User: An aromatic tryptophan sits in a loop at this site on the target, a peptidase S12 Pab87-related C-terminal domain-containing protein from Flavobacterium sp. How does this 94-residue minibinder meet it?

Target sequence: MLRNYTGKYKDNWFGNVNITLENGELRFSSEMSPLLKGVLCYYIDNTFVVKWDERSFDADAFIKFSKDFDGNPDGFVMKAISPETDFSYDFQDLDFKKVK

Starting binder: GPLRPDVQVRREGDRVVVVEVNAENLSLEEALALAKEAALEHAGVDPDSSEGVSVRFIIILPPERYPETAEEYKALIREARRAVPGVRVILQEQ

A model of the two together, with the target as the first chain:
């Protein structure tokens, strides 16, 4: 089930993000912002919280996956949990699509 | 003036303009100023007024100048965003 979320996702502005499955946990890794790596913690429905390995970022975010007609994850959007984070601009208006 | 080779300006849909500046041979201050100039000159968008069109700015740093820690990254972004609100700073693809 979690394995279905894995893959490379691309937003034309943010760049490539790799979602991987490591020791039973989904992980987020940005290619163009390599300090932005962390674990996805399940929240509700198709939404996870990314908790960055570098806690001093103070920029944890919701990641809400979309699914295709077959129920397979095919993209995601993000939203900063805190509106006061330095990263509000980084996560707004993103539109990741899964790369084949 | 003509568009510099360090700068790319592209439209993404009707309402978004993306300005990318490769800062390999530029200081951060120079790259930020160039980004603002490019938005105005080549896309017809005032970077200090974004009515009707959203402008997104990217500064690309080489690996030797990219921050090594979250604290360094936050300091860099705060400084950059004082000049260009909402700017992203990303690592040059190798």
């Amino acid at each position: 089930m979690l394995r279905n979320y894995t893959g490379k996702y691309k937003d034309n502005w943010f760049g490539n993000v790799n979602i991987t499955l490591e020791n039973g946990e989904l992980r987020f890794s940005s290619e163009m912002s390599p300090l932005l790596k962390g674990v996805l913690c399940y929240y509700i429905d198709n939404t996870f919280v990314v908790k960055w390995d570098e806690r001093s970022f103070d920029a944890d975010a919701f990641i809400k996956f979309s699914k295709d007609f077959d129920g397979n994850p095919d993209g995601f959007v993000m939203k900063a949990i805190s509106p006061e984070t330095d990263f509000s601009y980084d996560f707004q208006d993103l539109d990741f699509k899964k790369v084949k | 003036g003509p568009l510099r080779p360090d700068v790319q300006v592209r439209r993404e849909g009707d309402r978004v303009v993306v300005v990318e500046v490769n800062a390999e041979n530029l200081s951060l201050e120079e790259a930020l100023a160039l980004a603002k100039e490019a938005a105005l000159e080549h896309a017809g968008v005032d970077p200090d007024s974004s009515e009707g069109v959203s402008v997104r700015f990217i500064i690309i740093l080489p690996p030797e100048r990219y921050p090594e820690t979250a604290e360094e990254y936050k300091a860099l972004i705060r400084e950059a965003r004082r000049a260009v609100p909402g700017v992203r700073v990303i690592l040059q693809e190798q």

Reply: That tryptophan is the target's W13, and the binder's R56, I58 and R88 lie against it. The binder's fourth strand runs along target M32 to P34, while its second helix covers target L35, F57 and F87 and forms salt bridges with D86 and D90. All structures and binding effects here are computed, not measured. Each design makes swaps in the incumbent, the best binder so far, and is compared with it.

User: What do Y66M and R88I do?

Reply: They are expected to reduce affinity sharply. The binder's loop residue Y66 rests on target P34 and L35, while R88, on strand four, hydrogen-bonds to target S33 and the backbone of W13 and F14. The swaps remove a ring and those hydrogen-bond donors, but no reliable placement emerges to show which matters.

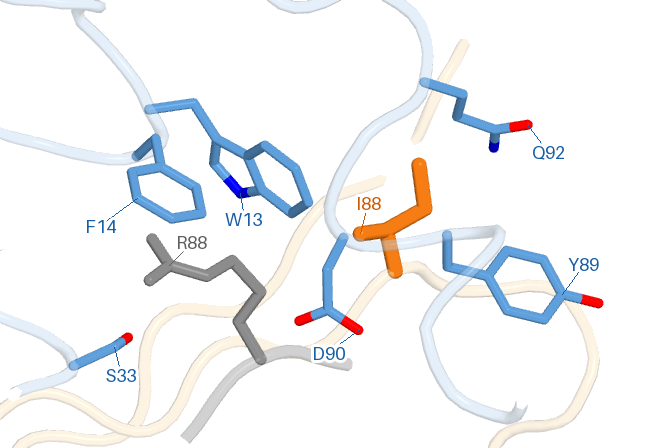
R88I overlaid on the earlier pose near target W13, F14 and S33, with the old side chain gray, the new one orange and target residues blue. These views use one predicted model apiece and draw its polar contacts as dashes; some don't hold up in repeat predictions, and the text doesn't count them.

User: What about K74I with R81D?

Reply: A large drop in affinity is predicted. On the second helix, K74 hydrogen-bonds to the backbone of target S56, and R81 pairs with target D90. The new arrangement is uncertain, but isoleucine's side chain cannot donate that bond, and aspartate would probably repel D90.

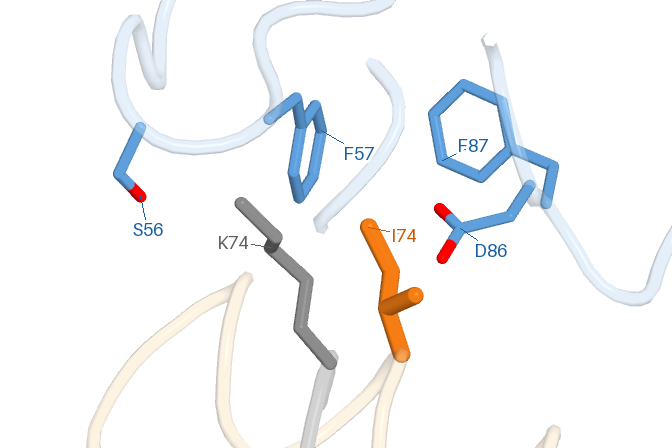
K74I beside target S56, F57, D86 and F87.

User: And I58N, R81E and L91D?

Reply: These too are expected to reduce affinity greatly, with no dependable pose. Binder I58, on strand three, touches target W13, and L91, on strand four, touches target P34. Both hydrophobic contacts are handed to polar residues, while position 81 again brings acid toward acid.

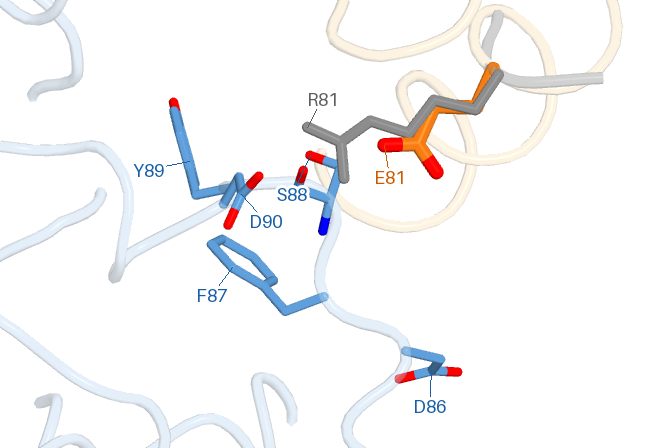
R81E near target D86 and D90.

User: How does L26I with K74A fare?

Reply: Predicted affinity falls, though less steeply, and the placement is unclear. The binder's loop residue L26 has no lasting target contact. Alanine at 74 gives up lysine's amine and the long chain lying on target F57, which seems the likelier cause.

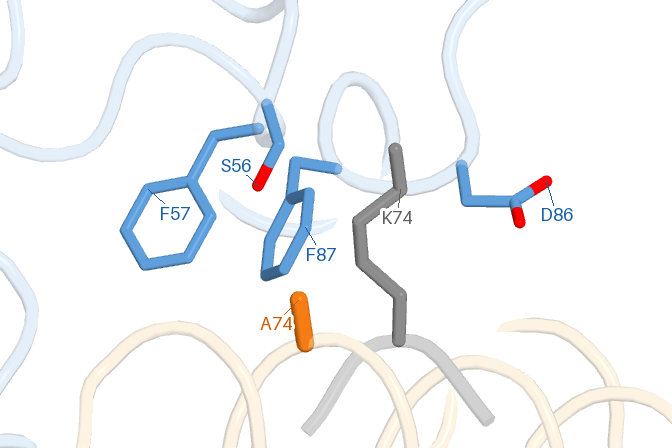
K74A beside target S56 and F57.

User: What happens with A70R and I90F?

Reply: The pair is expected to reduce affinity substantially. Binder A70 fits against target E54 and F57 from the second helix, and I90 meets target M32 from strand four. Both replacements are larger, so crowding is plausible, though no trustworthy pose confirms it.

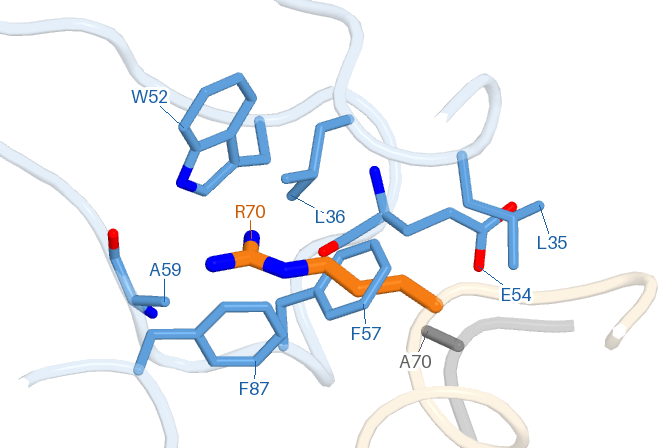
A70R overlaid on the earlier pose near target L35, E54 and F57.

User: And P67K with R81A?

Reply: Modelled affinity is much lower, and the binder finds no clear position. Its P67 only grazes target L35, though proline may stiffen that loop. Alanine at 81 can keep neither the salt bridge to target D90 nor the hydrogen bond to D86's backbone.

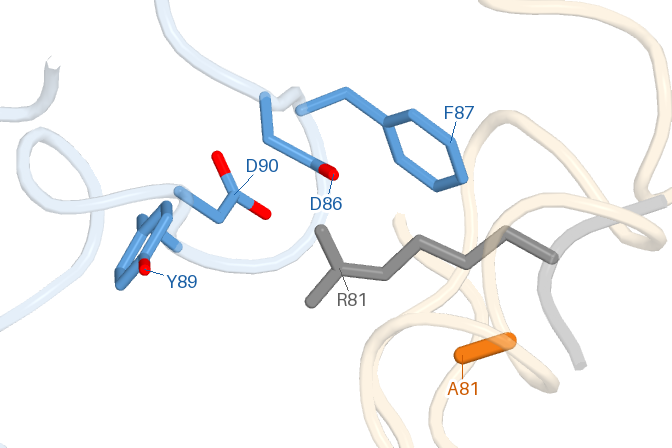
R81A near target D86 and D90.

User: What of A70D and R78Y?

Reply: Expect a steep loss of affinity. The complex is poorly defined, but aspartate at 70 would put negative charge beside target E54, and tyrosine at 78, further along the helix, cannot replace arginine's salt bridge to target D86.

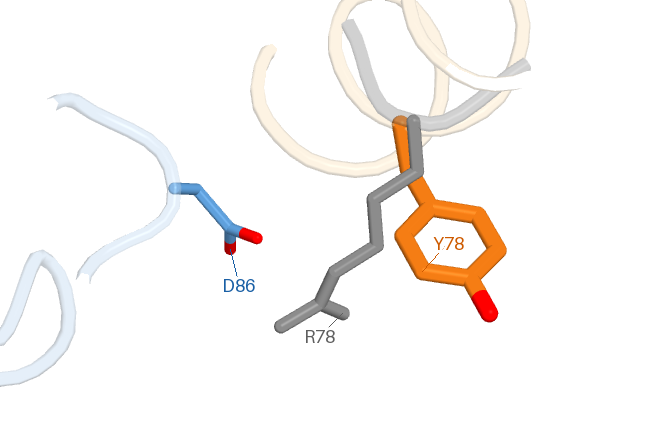
R78Y overlaid on the earlier pose beside target D86.

User: How about E71P, R88K and L91I?

Reply: Together they are expected to reduce affinity greatly, leaving the pose unresolved. Proline removes binder E71's side-chain hydrogen bond to target S56 and may distort the helix. Lysine offers fewer donors than R88, and isoleucine changes the branching where the binder's backbone pairs with target M32. Their effects cannot be separated.

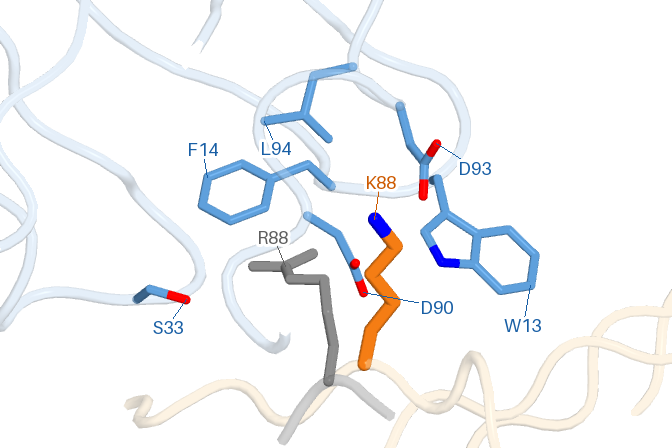
R88K near target W13, F14 and S33.

User: What do E68A, A70G and R88I give?

Reply: This design is expected to enhance affinity greatly, and it becomes the incumbent. Binder A68 only brushes target L35 and E54. G70 trades alanine's packing for a backbone hydrogen bond to target E54, perhaps because the helix can approach more closely. I88 loses arginine's hydrogen bonds and lies against target W13, S88 and Y89.

Elsewhere, binder F57 gains a backbone hydrogen bond to target W13, P67 settles onto target L35, and E71 now bonds to target S56 through its backbone. Binder R81 lets go of target D90, and I90 leaves target M32. The interface seems to shift as a whole, and since R88I also appears in the first design, its effect may depend on its partners.

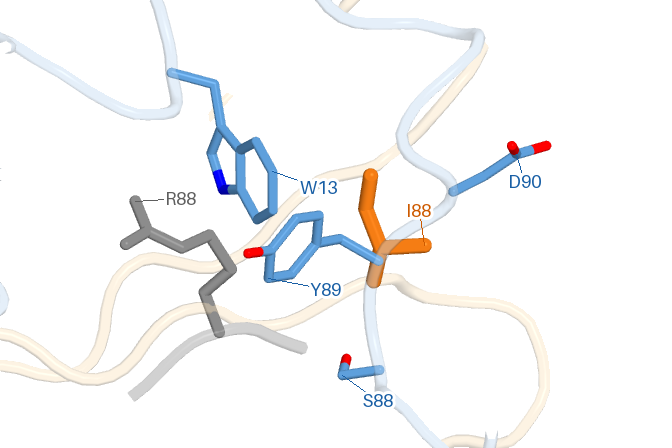
R88I near target W13, S88 and Y89, with the two designs superposed.

User: From there, what do R56W and R81V do?

Reply: They are expected to reduce affinity heavily, with no credible placement. Binder R56, on strand three, lies along target W13, where a rigid, bulky ring may fit poorly. R81 now only skims target F87 and S88, but valine is also less suited to a helix.

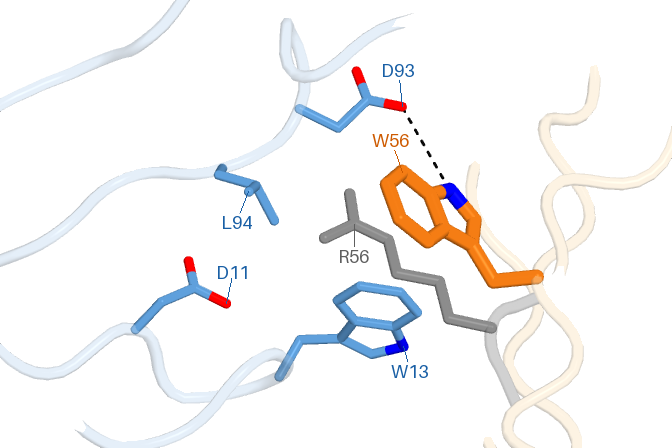
R56W near target D11, W13 and D93.

User: And P67K, G70L and Q92Y?

Reply: The prediction is much weaker binding, in an uncertain orientation. The swaps replace the binder's proline on target L35, add bulk where G70 nears target E54, and put a ring where strand four's Q92 touches target M32. Any could spoil a close fit.

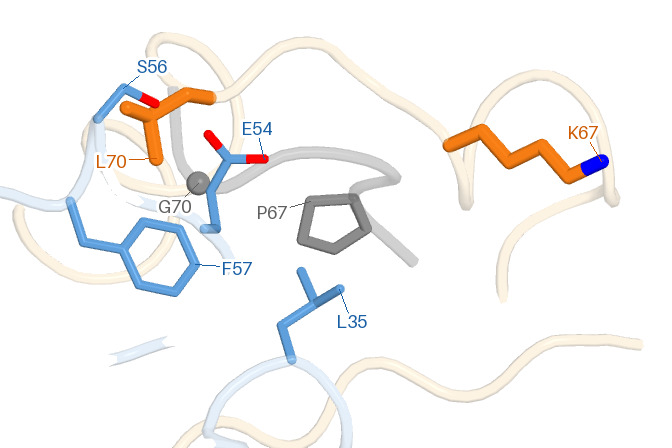
G70L and P67K near target L35, E54, S56 and F57.

User: What about P67D with I88V?

Reply: Affinity is expected to fall a long way. Aspartate brings charge to the target's hydrophobic L35, and valine has less reach toward target W13 and Y89. Without a settled pose, both explanations are tentative.

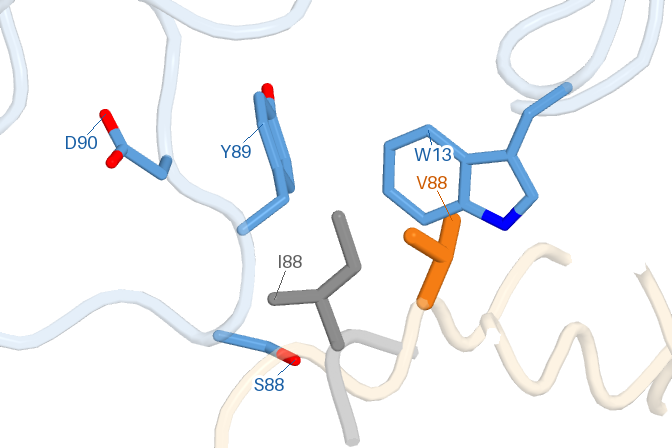
I88V overlaid on the earlier pose near target W13, S88 and Y89.

User: How do E12D, G70A and R78K compare?

Reply: They are expected to reduce affinity greatly. On the binder's first strand, D12 keeps the hydrogen bond to target N12. A70, however, touches target F57 instead of bonding to E54, and K78 loses the salt bridge to target D86. Binder Y73 gains target Y89 and I90 regains M32, but binder P67, E71 and K74 each lose a contact with the target's L35, S56 or F57. The restored methyl may push the helix away, though the loss at 78 could matter as much.

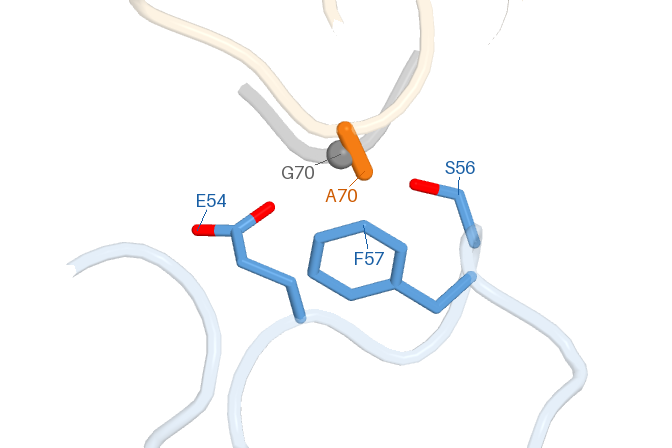
G70A beside target E54, S56 and F57.

User: And Y66F with K74E?

Reply: A major loss of affinity is predicted, with the pose in doubt. Phenylalanine keeps the ring that meets target P34 and L35. Glutamate seems more disruptive, since binder K74 hydrogen-bonds to the backbone of target S56 and F57 and lies beside acidic D86.

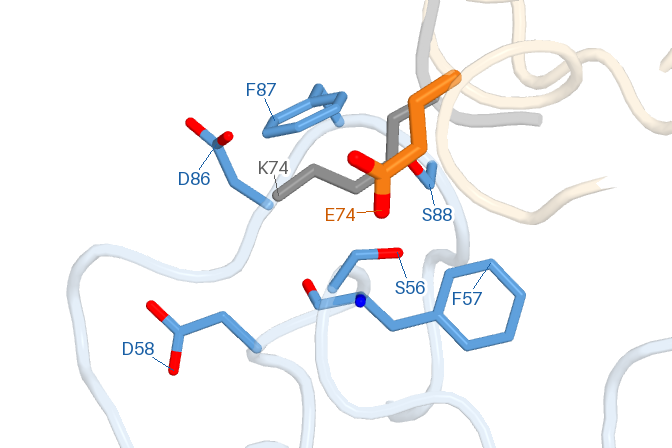
K74E near target S56, F57, D58 and D86.

User: What do I58F and L91Q bring?

Reply: They are expected to reduce affinity considerably, and no firm pose results. Phenylalanine may crowd target W13. Binder L91 bonds to target S33 through its backbone, which glutamine could also do, so the contacts do not explain any cost there.

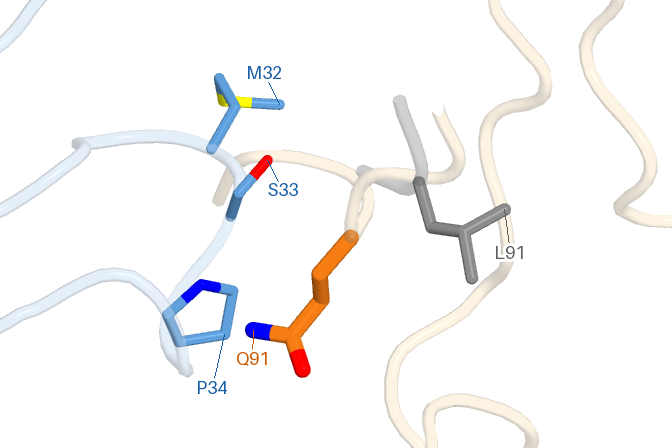
L91Q overlaid on the earlier pose near target M32, S33 and P34.

User: What about the binder's F57Y and I90S?

Reply: Computed affinity drops sharply. Binder Y57 keeps its backbone hydrogen bond to target W13, but S90 touches only W13, where isoleucine also covers target F14. Binder I88 gains target D93 and Q92 bonds to F14's backbone, while G70 loses target E54. Poorer cover of the aromatic pair is a plausible cause.

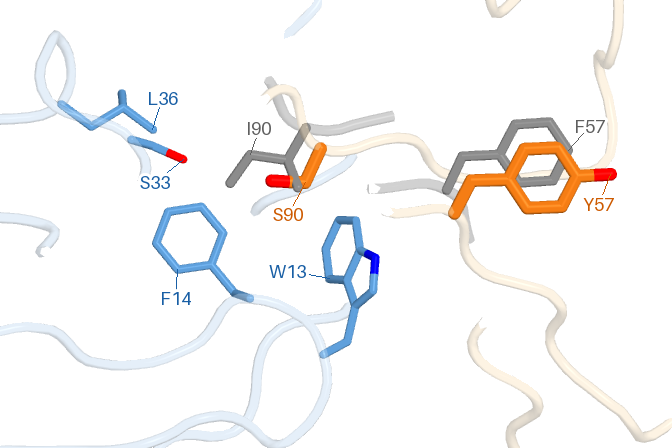
I90S and F57Y near target W13 and F14.

User: And V84A with I88K?

Reply: The pair is expected to enhance affinity, and this design takes over as incumbent. Binder position 84, in a loop, has no lasting target contact either way. K88 stays against target W13 and Y89, reaches D90 and hydrogen-bonds to the backbone of target Q92. Binder R56 gains a bond to target D93's backbone, and R81 recovers its salt bridge with D90. Lysine plausibly suits this spot by offering carbons to the rings and an amine to the acidic surroundings, though V84A may contribute.

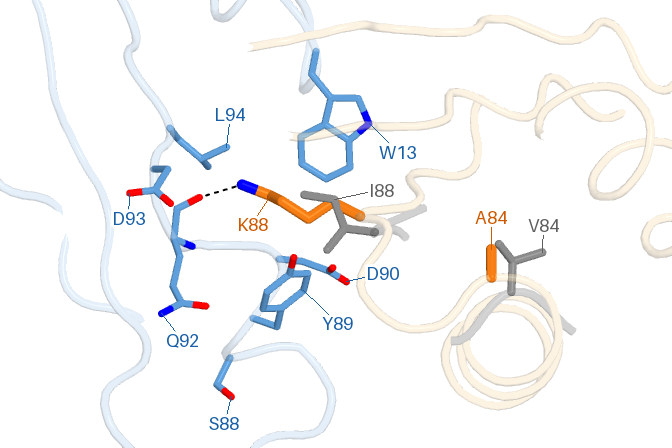
I88K and V84A, with target W13, Y89, D90 and Q92.

User: What do R10N and V89I do?

Reply: They are expected to leave affinity about unchanged, so the incumbent stays. On the binder's first strand, N10 loses arginine's hydrogen bond to the backbone of target N12, which suggests that bond is dispensable. Binder I89, like valine, only brushes target W13 and D90.

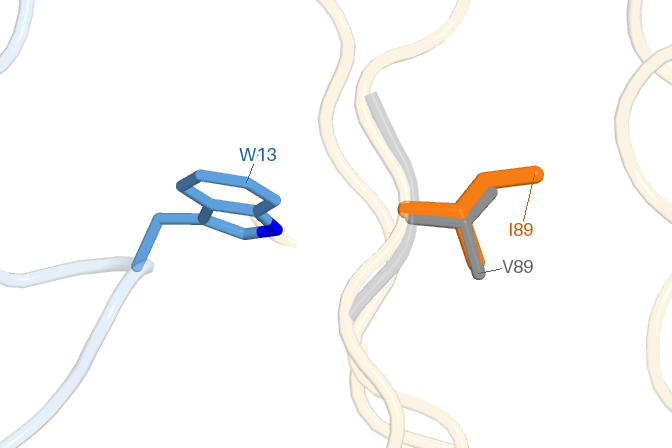
V89I beside target W13.

User: Which design is best overall?

Reply: The one carrying E68A, A70G, V84A and R88K relative to the start. It is expected to bind far more tightly, and its interface is predicted with confidence.

Final binder: GPLRPDVQVRREGDRVVVVEVNAENLSLEEALALAKEAALEHAGVDPDSSEGVSVRFIIILPPERYPATGEEYKALIREARRAAPGVKVILQEQ

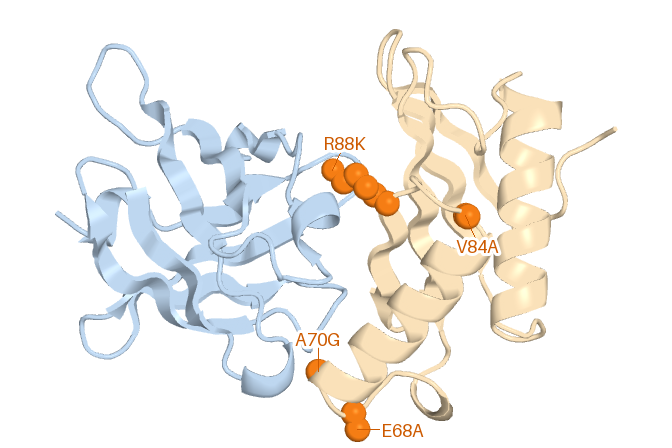
The final complex, with the target pale blue, the binder pale orange and side chains that differ from the start as orange spheres.

User: So what does this target want from a binder?

Reply: The predictions favor surrounding target W13 with aliphatic surface, from binder V18, I58 and I90 and the long chains of R56 and K88, with I90 also covering target F14. Binder positions 91 to 93 supply backbone hydrogen bonds and packing along target M32 to P34. Binder Y66, P67 and Y73 cover the hydrophobic patch of target P34, L35, F57 and F87, and glycine at 70 appears to let the helix bond closely to the target near S56.

The target's acidic side favors long, positive side chains on the binder: K74 for the backbone of S56 and F57, R78 for D86, and R81 and K88 near D90. Because the swaps come in groups, each preference is an inference. With that caution, the predictions argue against acids at binder 74 and 81, bulk at 70, charge at 67, and large rings or small polar residues at 58 and 90.